Designing an antibody against an Anaerolineales monooxygenase

The surface this antibody covers is a patch where helices and loops meet beta strands, on the antibiotic biosynthesis monooxygenase of an Anaerolineales bacterium.

Target sequence: MKNKHGGNVSATTIKRIGTMTAQPDKGDELAAFAREIIMPALQMAEGCLSCELLRSQSDPNTIMIIEHWTSEAHHQASVKHIRPEDIQRVMGLLAGAPAGDYYHSLTLFQADHAE

Starting antibody Fv: VH: QVQLQESGPGLVKPSETLSLTCTVSGGSISISGYSWGWIRQPPGKGLEWIGSISNSGNTNYNPSLKSRVTISVDTSKNQFSLKMNSMTAADTAVYYCARYGQSIEKDGYRKYVSYIDYWGQGTLVTVSS VL: QSALTQPPSVSGAPGQRVAISCTGSSADVGAGWFVHWYQQLPRTAPKLLIYGNDQRPSGVPDRFSGSQSGTSASLVITGLQPEDEADYFCQSLELFLDIEVFGTGTKVTVL

Co-folded model of the target and the binder:
């Protein structure tokens, strides 16, 4: 996507934030599934700019994935990288429907600090 | 046995809001493990999912309709409702309420699914210009 | 919006076998892993026929069976009866997009 500078690509990019909650005692399995299956699929997907997998401290059965995409359409197309048998496996781990939404970034601040 | 019955107007003017209610009998709307939803079918055409609401109050909507749809529950009346704003002729359809089963047992494990185990009788809503 | 593709119609004589396919509208649809089937008799509401790919609710005759492989599912009617003349819809969940998807529908005609 081109914008105001006549040769620069400046995209209105989008964030996808989704959560999944595991059935009782399946939190470790869901987290492993996300790390081993979902994250590599997103890394392969066209238009994935960054992705972070998080696990809730207060409810270890809940994970969150914060994704940054070139477009909403790129996120929607990414599901093709997850095999049907892997979909069947995660349906056996989930307590209920995943939840998710798209967000436009309004502000980002990154602090400089010593490591 | 659970039964679902739609009620509401059969005729809506363009740009107005549709309001439908589904009355649940033979079972509680508060029962865990089920969601409650709406589907529509234009005359002579296929089925289109509108949205659903879980027993915990979480809603999920068809992205193409999300901006003008609200689904809600009234547990004291054992009812759930559909509100759809800005109706047009393209919204003319039979509207069904439904109960969704949310799990099955497969290979010794519980699997999250979403299927309709009970349908309402359907009510025709005509949007007349 | 993605849809599950079904043949528009199939037909058979009484006692014969018919099959209805239900296929993801794109090759990369993970949706439809668990496929459910509904029968809609003329001028009536749909009714659950098969759920979870292959499970029959109480009251559904065993001449109805379902299966699933990959991104495709099938409903089979053996011993076709005149009362089986209806529209049949498959349905599944697009899990990671949080949408319910219906098939395009198949009219079964009994000759």
């Amino acid at each position: 996507m081109k914008n105001k500078h006549g040769g620069n690509v400046s995209a209105t990019t989008i964030k996808r934030i989704g959560t999944m909650t595991a059935q009782p005692d399946k939190g470790d399995e869901l987290a492993a599934f996300a790390r081993e299956i979902i994250m590599p699929a997103l890394q392969m997907a066209e238009g994935c700019l960054s992705c972070e997998l998080l696990r809730s401290q207060s409810d270890p059965n809940t994970i969150m994935i914060i994704e940054h995409w070139t477009s909403e359409a790129h996120h929607q197309a990414s599901v093709k990288h997850i095999r049907p048998e892997d979909i069947q496996r995660v349906m056996g781990l989930l307590a209920g429907a995943p939840a998710g939404d798209y967000y436009h970034s309004l502000t980002l601040f990154q602090a400089d600090h010593a490591e | 046995q659970v039964q679902l019955q739609e009620s509401g107007p059969g005729l809506v003017k363009p740009s107005e809001t549709l309001s439908l209610t589904c009355t649940v009998s033979g079972g509680s709307i508060s029962i865990s493990g089920y969601s409650w939803g709406w589907i529509r079918q234009p005359p002579g055409k296929g089925l289109e999912w509108i949205g659903s609401i879980s027993n915990s109050g979480n809603t999920n909507y068809n992205p193409s309709l999300k901006s003008r749809v609200t689904i809600s529950v009234d547990t004291s009346k054992n009812q759930f409702s559909l509100k759809m704003n800005s109706m047009t002729a393209a919204d003319t359809a039979v509207y069904y309420c439904a109960r969704y089963g949310q799990s099955i047992e497969k290979d010794g494990y519980r699997k999250y699914v979403s299927y309709i185990d009970y349908w309402g009788q359907g009510t025709l809503v005509t949007v007349s210009s | 919006q993605s849809a599950l593709t079904q043949p528009p119609s199939v037909s058979g004589a009484p006692g014969q076998r018919v099959a209805i396919s239900c296929t993801g509208s794109s090759a990369d649809v993970g949706a439809g892993w668990f496929v459910h089937w509904y029968q809609q008799l003329p001028r009536t509401a749909p009714k659950l026929l098969i759920y979870g790919n292959d499970q029959r609710p109480s009251g559904v005759p065993d001449r109805f069976s379902g299966s699933q492989s990959g991104t495709s599912a099938s409903l089979v009617i053996t011993g076709l009866q005149p009362e089986d003349e209806a529209d049949y819809f498959c349905q599944s969940l697009e899990l990671f997009l949080d949408i319910e998807v219906f098939g395009t529908g198949t009219k079964v005609t009994v000759l």

Antibody residues carry H: for the heavy chain or L: for the light chain, and target residues have no prefix. Numbering runs sequentially along each chain. All structures and outcomes here are computed predictions, untested by experiment. Each candidate is built from and compared with the working design, the best so far.

Problem: H:Arg110 hydrogen bonds through its backbone to Gln23. H:Tyr112 shares a backbone hydrogen bond with Met91 and rests on Met91, Leu94, Gly96 and Ala97. L:Asp28 touches Lys80. Do H:R110I, H:Y112R and L:D28N together help or hurt?

Solution: They hurt predicted binding badly, leaving no reliable pose. A charge on the tyrosine's nonpolar patch is a plausible cause, but any of the three mutations could contribute.

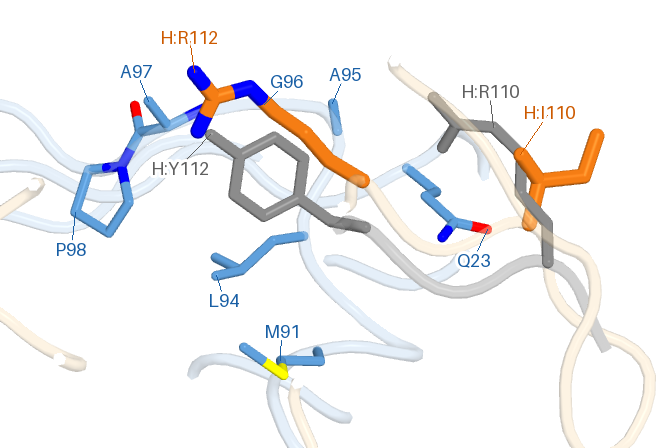
H:Y112R and H:R110I are overlaid on the working design's pose near Gln23, Met91 and Leu94, with old side chains gray, new ones orange and target residues blue. Here and below, any dashes link polar atoms that lie close in one sampled model; some don't hold up in repeat predictions, and the text doesn't count them.

Problem: H:R110L and H:Y112F alter the same CDR-H3 positions beside Gln23 and Met91, while L:F96N replaces a ring lying against Ile82. How does this candidate bind compared with the working design?

Solution: It is predicted to bind far more weakly and cannot be placed with confidence. Losing nonpolar contact with Ile82 may matter, though that change is not isolated.

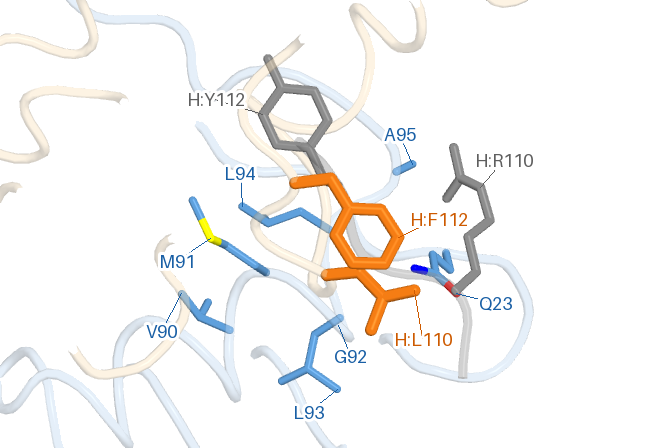
H:Y112F and H:R110L are overlaid on the working design's pose near Gln23, Met91 and Leu94.

Problem: H:Y112F removes the hydroxyl from the ring on Met91 and Leu94. L:G30Y enlarges a residue with no steady contact, and L:L97Q replaces a leucine touching Gln76 and Val79. Do they disrupt association?

Solution: No, modelled association is about the same, and the working design stays. H:Phe112 keeps the tyrosine's contacts and adds Pro98, suggesting that the hydroxyl is dispensable. L:Gln97 retains only Gln76, but L:Phe96 picks up Val79 and a backbone hydrogen bond to Arg16.

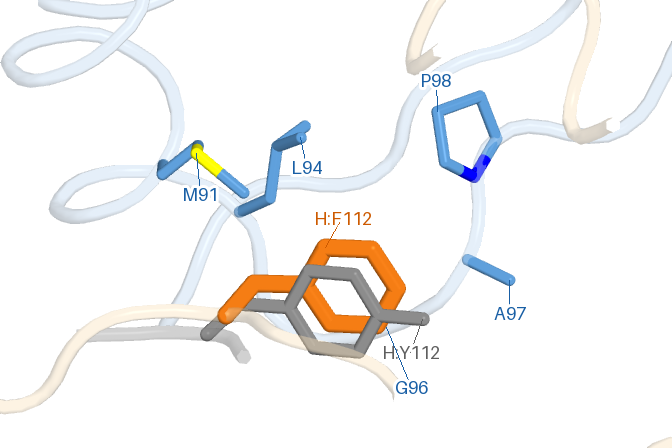
H:Y112F is shown with Met91, Leu94, Gly96, Ala97 and Pro98.

Problem: H:R110I puts a branched side chain beside Gln23, and H:Y112G removes the ring covering Met91, Leu94, Gly96 and Ala97. Does the pair help or hurt?

Solution: It hurts greatly in the prediction, and no dependable pose emerges. Glycine probably leaves the patch uncovered and loosens the loop, although the isoleucine may share the blame.

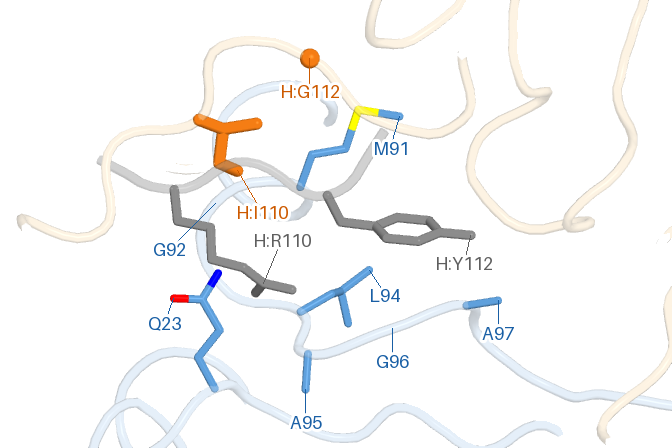
H:R110I and H:Y112G are overlaid on the working design's pose near Gln23, Met91 and Ala97.

Problem: H:Y109F changes a residue without steady target contact, and L:L95Y enlarges a CDR-L3 leucine that sits on Leu94 and Pro98. How does binding compare?

Solution: Predicted binding is much weaker, with the antibody's placement uncertain. Tyrosine may fit the leucine's space poorly, but this pair cannot separate the two effects.

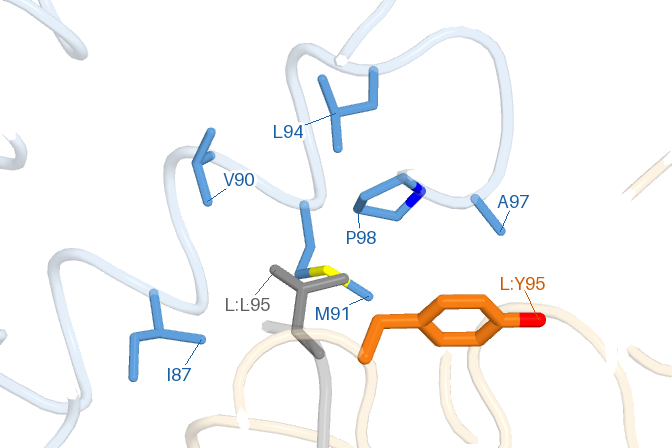
L:L95Y is shown with Ile87, Met91, Leu94 and Pro98.

Problem: H:Y112H and L:L95N put more polar side chains at two positions that both touch Leu94. Do they disrupt association?

Solution: Yes, computed association is severely disrupted, and no trustworthy contacts remain to inspect. Burying polar groups against this nonpolar surface likely costs them their bonds to water with little in return.

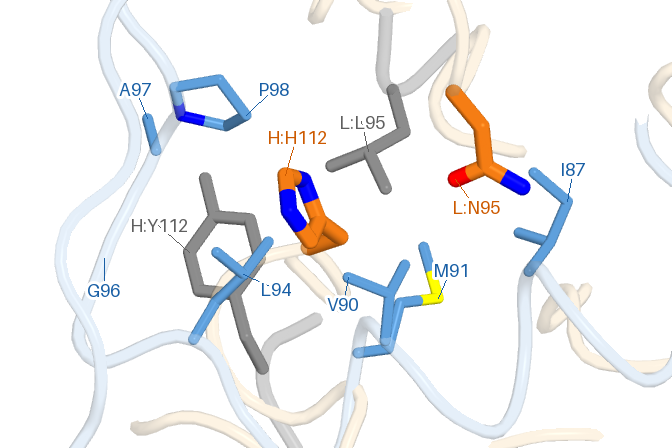
H:Y112H and L:L95N are overlaid on the working design's pose near Met91, Leu94 and Pro98.

Problem: H:Y112R alone swaps the ring on Met91, Leu94, Gly96 and Ala97 for a flexible, charged side chain. Does it help or hurt?

Solution: It hurts predicted binding and is enough to unsettle the pose. Alongside the phenylalanine, glycine and histidine candidates, this suggests that the patch prefers a large, mostly nonpolar ring.

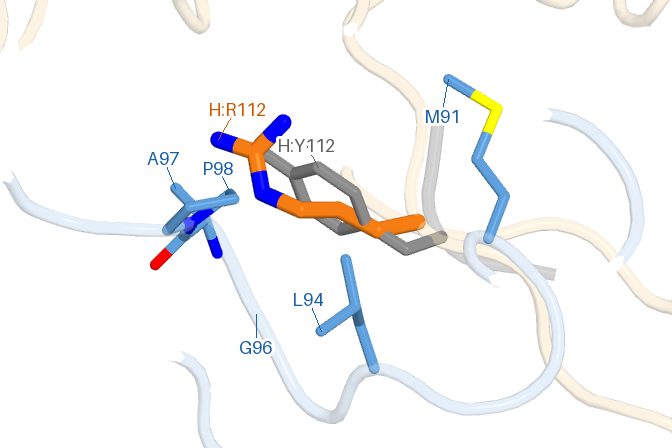
H:Y112R is overlaid on the working design's pose near Met91, Leu94 and Ala97.

Problem: L:F96L trades the aromatic ring against Ile82 for an aliphatic side chain. How does this candidate bind compared with the working design?

Solution: It is expected to bind about equally well and is not kept. L:Leu96 touches Val79, Ile82 and Ile87, while L:Asp98 loses its salt bridge with Arg16. The gain and loss may offset each other.

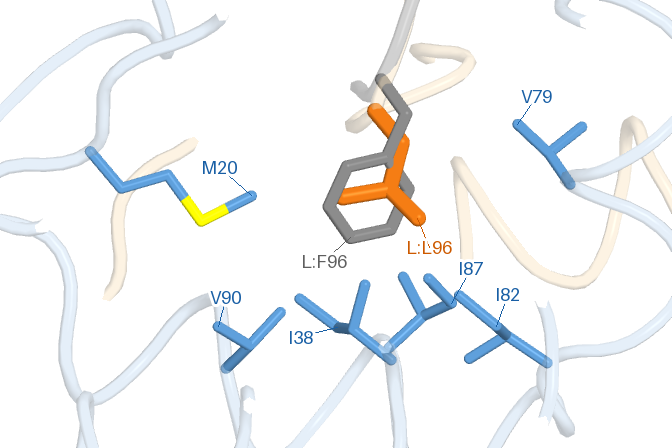
L:F96L is shown with Val79, Ile82 and Ile87.

Problem: L:L95Y now comes alone, replacing the leucine on Leu94 and Pro98. Does it disrupt association?

Solution: Yes, modelled association is weakened, with no well-defined pose. The site probably lacks room for a rigid ring and its hydroxyl. The loss is smaller than with H:Y109F included, so that mutation may carry its own cost.

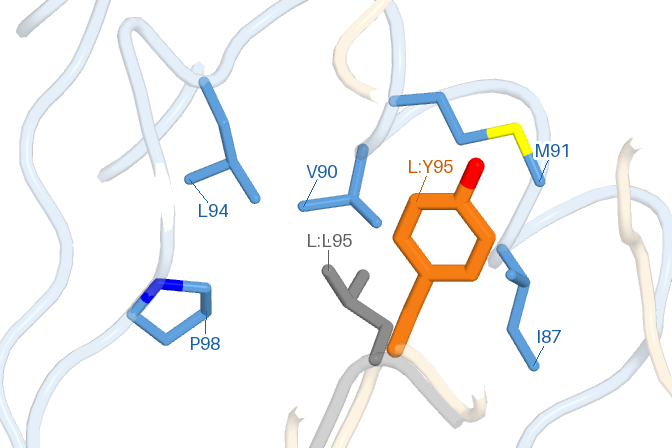
L:L95Y is shown with Ile87, Val90, Met91, Leu94 and Pro98.

Problem: H:Y112G removes the ring on Met91, L:L97N replaces the leucine on Gln76 and Val79, and L:D98T replaces the aspartate that pairs with Arg16 and touches Pro98. Do they help or hurt?

Solution: They hurt predicted binding, and the pose is unreliable. The missing ring is a reasonable suspect, but the light-chain mutations cannot be judged separately.

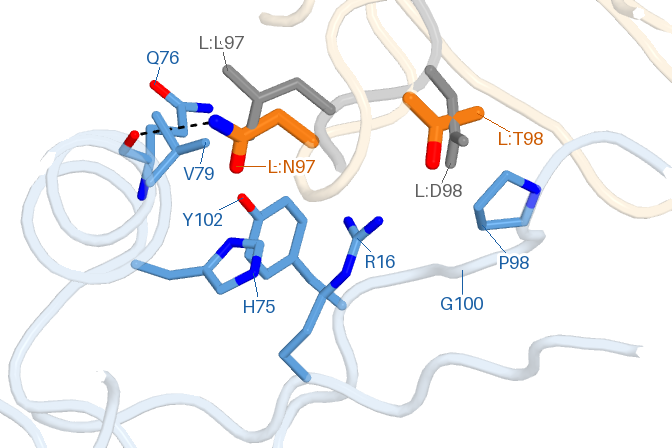
L:L97N and L:D98T are shown with Arg16, Gln76, Val79 and Pro98.

Problem: L:F96M replaces the ring against Ile82 with a flexible, sulfur-containing side chain. How does binding compare?

Solution: Predicted binding is essentially unchanged, so the starting antibody remains the working design. L:Met96 reaches Met20, Ile38, Val79, Ile82 and Ile87. This pocket seems to accept several hydrophobic shapes without rewarding the wider reach.

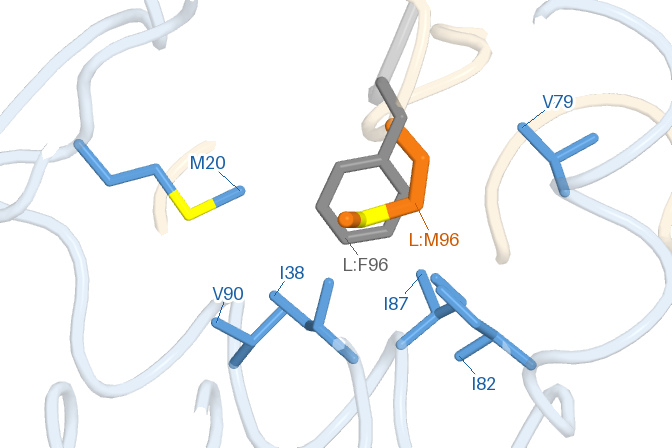
L:F96M is shown with Met20, Ile38, Val79, Ile82 and Ile87.

Problem: H:Lys111 donates a hydrogen bond to the backbone of Gln88. Does H:K111F disrupt association?

Solution: No, predicted association is strongly promoted, and this becomes the working design. H:Phe111 gives up the hydrogen bond and lies against Met91 and Gly92. Glycine's lack of a side chain probably leaves a flat spot on the helix, where burying a ring is worth more than the lysine's bond.

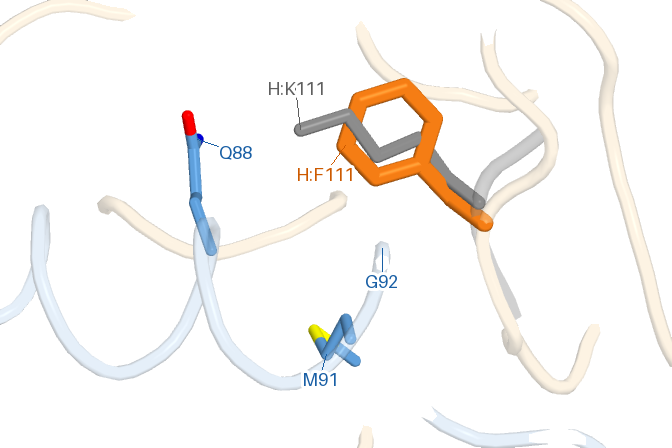
H:K111F is shown with Gln88, Met91 and Gly92.

Problem: L:A31F enlarges a residue with no steady contact, and L:D98I removes the charge that pairs with Arg16. Do they help or hurt?

Solution: They help predicted binding, and both are carried forward. L:Ile98 rests on Pro98 and Ala99, while L:Phe31 only grazes Ile87. Elsewhere, H:Arg110 settles against Gln23 and H:Lys66 loses a salt bridge with Asp101. Nonpolar packing may outweigh the lost charge pairs, though neither mutation is tested alone.

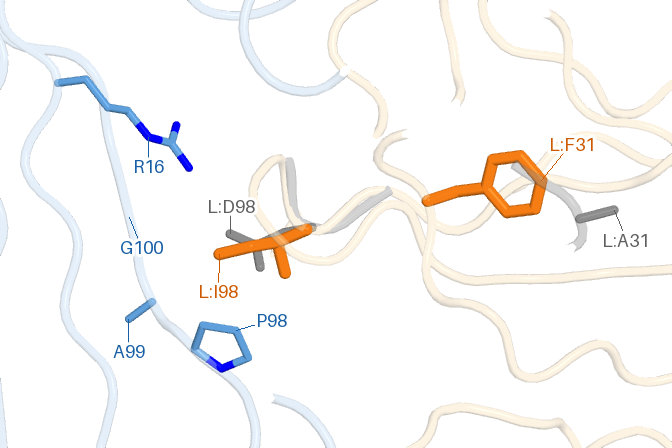
The L:D98I and L:A31F candidate is shown with Arg16, Pro98, Ala99 and Gly100.

Problem: H:S32G and L:E94L change residues without steady target contact, and H:Q102G removes a side chain that just brushes Ala97. How does this candidate bind compared with the working design?

Solution: It is predicted to bind more tightly and becomes the working design. None of the new residues makes steady contact. However, H:Asn58 now meets Ala99 and the backbone of L:Gly32 hydrogen bonds to Gln88, while H:Arg110 loses its packing against Gln23. The loops may settle differently, but the contacts do not establish a cause.

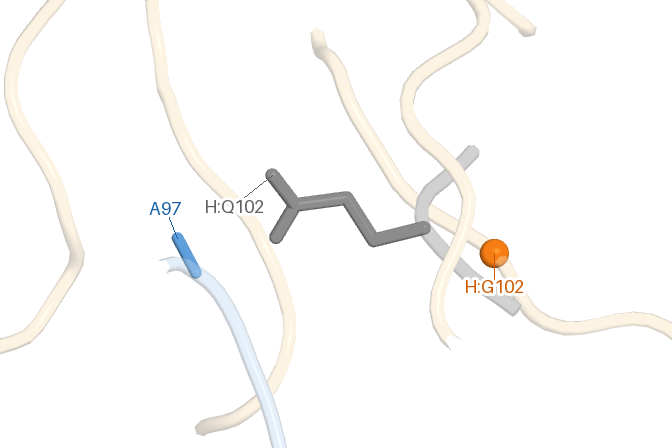
H:Q102G is shown with Ala97.

Problem: H:Arg110 now hydrogen bonds to Gln23 through its backbone and to the backbone of Ala95 through its side chain. Does H:R110N disrupt association?

Solution: No, computed association is about the same, and the mutation is not kept. H:Asn110 holds the bond to Gln23 and loses the one to Ala95, which apparently contributes little.

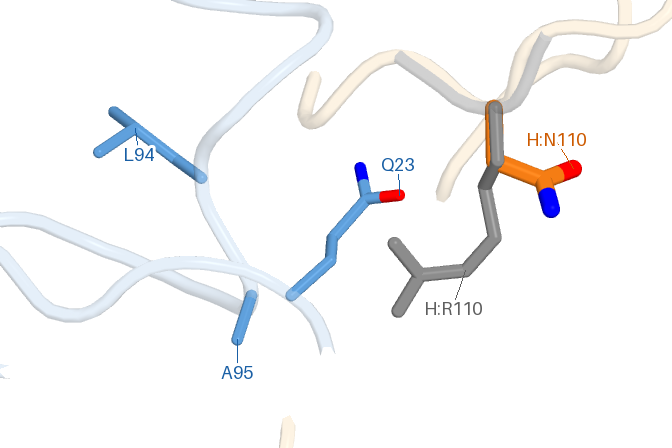
H:R110N is shown with Gln23, Leu94 and Ala95.

The best design overall carries H:S32G, H:Q102G, H:K111F, L:A31F, L:E94L and L:D98I. It is predicted to bind far better than the starting antibody, with a confidently modelled interface.

Final design: VH: QVQLQESGPGLVKPSETLSLTCTVSGGSISIGGYSWGWIRQPPGKGLEWIGSISNSGNTNYNPSLKSRVTISVDTSKNQFSLKMNSMTAADTAVYYCARYGGSIEKDGYRFYVSYIDYWGQGTLVTVSS VL: QSALTQPPSVSGAPGQRVAISCTGSSADVGFGWFVHWYQQLPRTAPKLLIYGNDQRPSGVPDRFSGSQSGTSASLVITGLQPEDEADYFCQSLLLFLIIEVFGTGTKVTVL

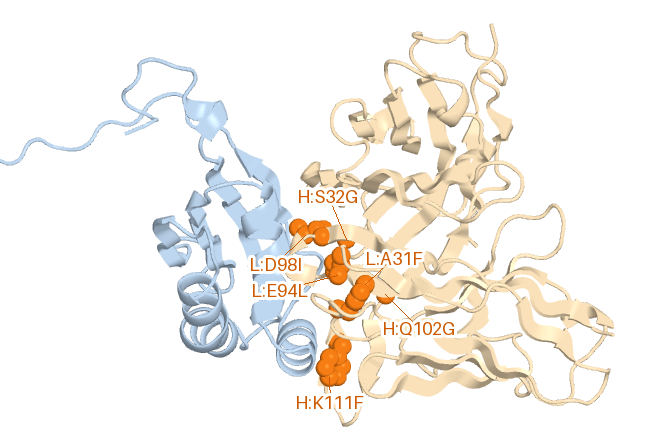
The final complex shows the target in pale blue, the antibody in pale orange and the side chains that differ from the start as orange spheres.

The predictions favor a binder that covers the surface around Met91, Leu94 and Pro98 with well-fitted nonpolar side chains. In CDR-H3, that means phenylalanine at H:111, against Met91 and Gly92, and tyrosine or probably phenylalanine at H:112. Backbone hydrogen bonds from H:112 to Met91 and from H:110 to Gln23 accompany this packing, and H:110 accepts arginine or asparagine.

In CDR-L3, they favor leucine at L:95 and phenylalanine, leucine or methionine at L:96, in the pocket by Ile82. Isoleucine at L:98, on Pro98 and Ala99, belongs to a favorable pair, and the salt bridge to Arg16 appears dispensable.

The predictions argue most directly against arginine at H:112 and tyrosine at L:95. Glycine or histidine at H:112, isoleucine or leucine at H:110, and asparagine at L:95, L:96 or L:97 also deserve caution, although each appears only in combination with other mutations.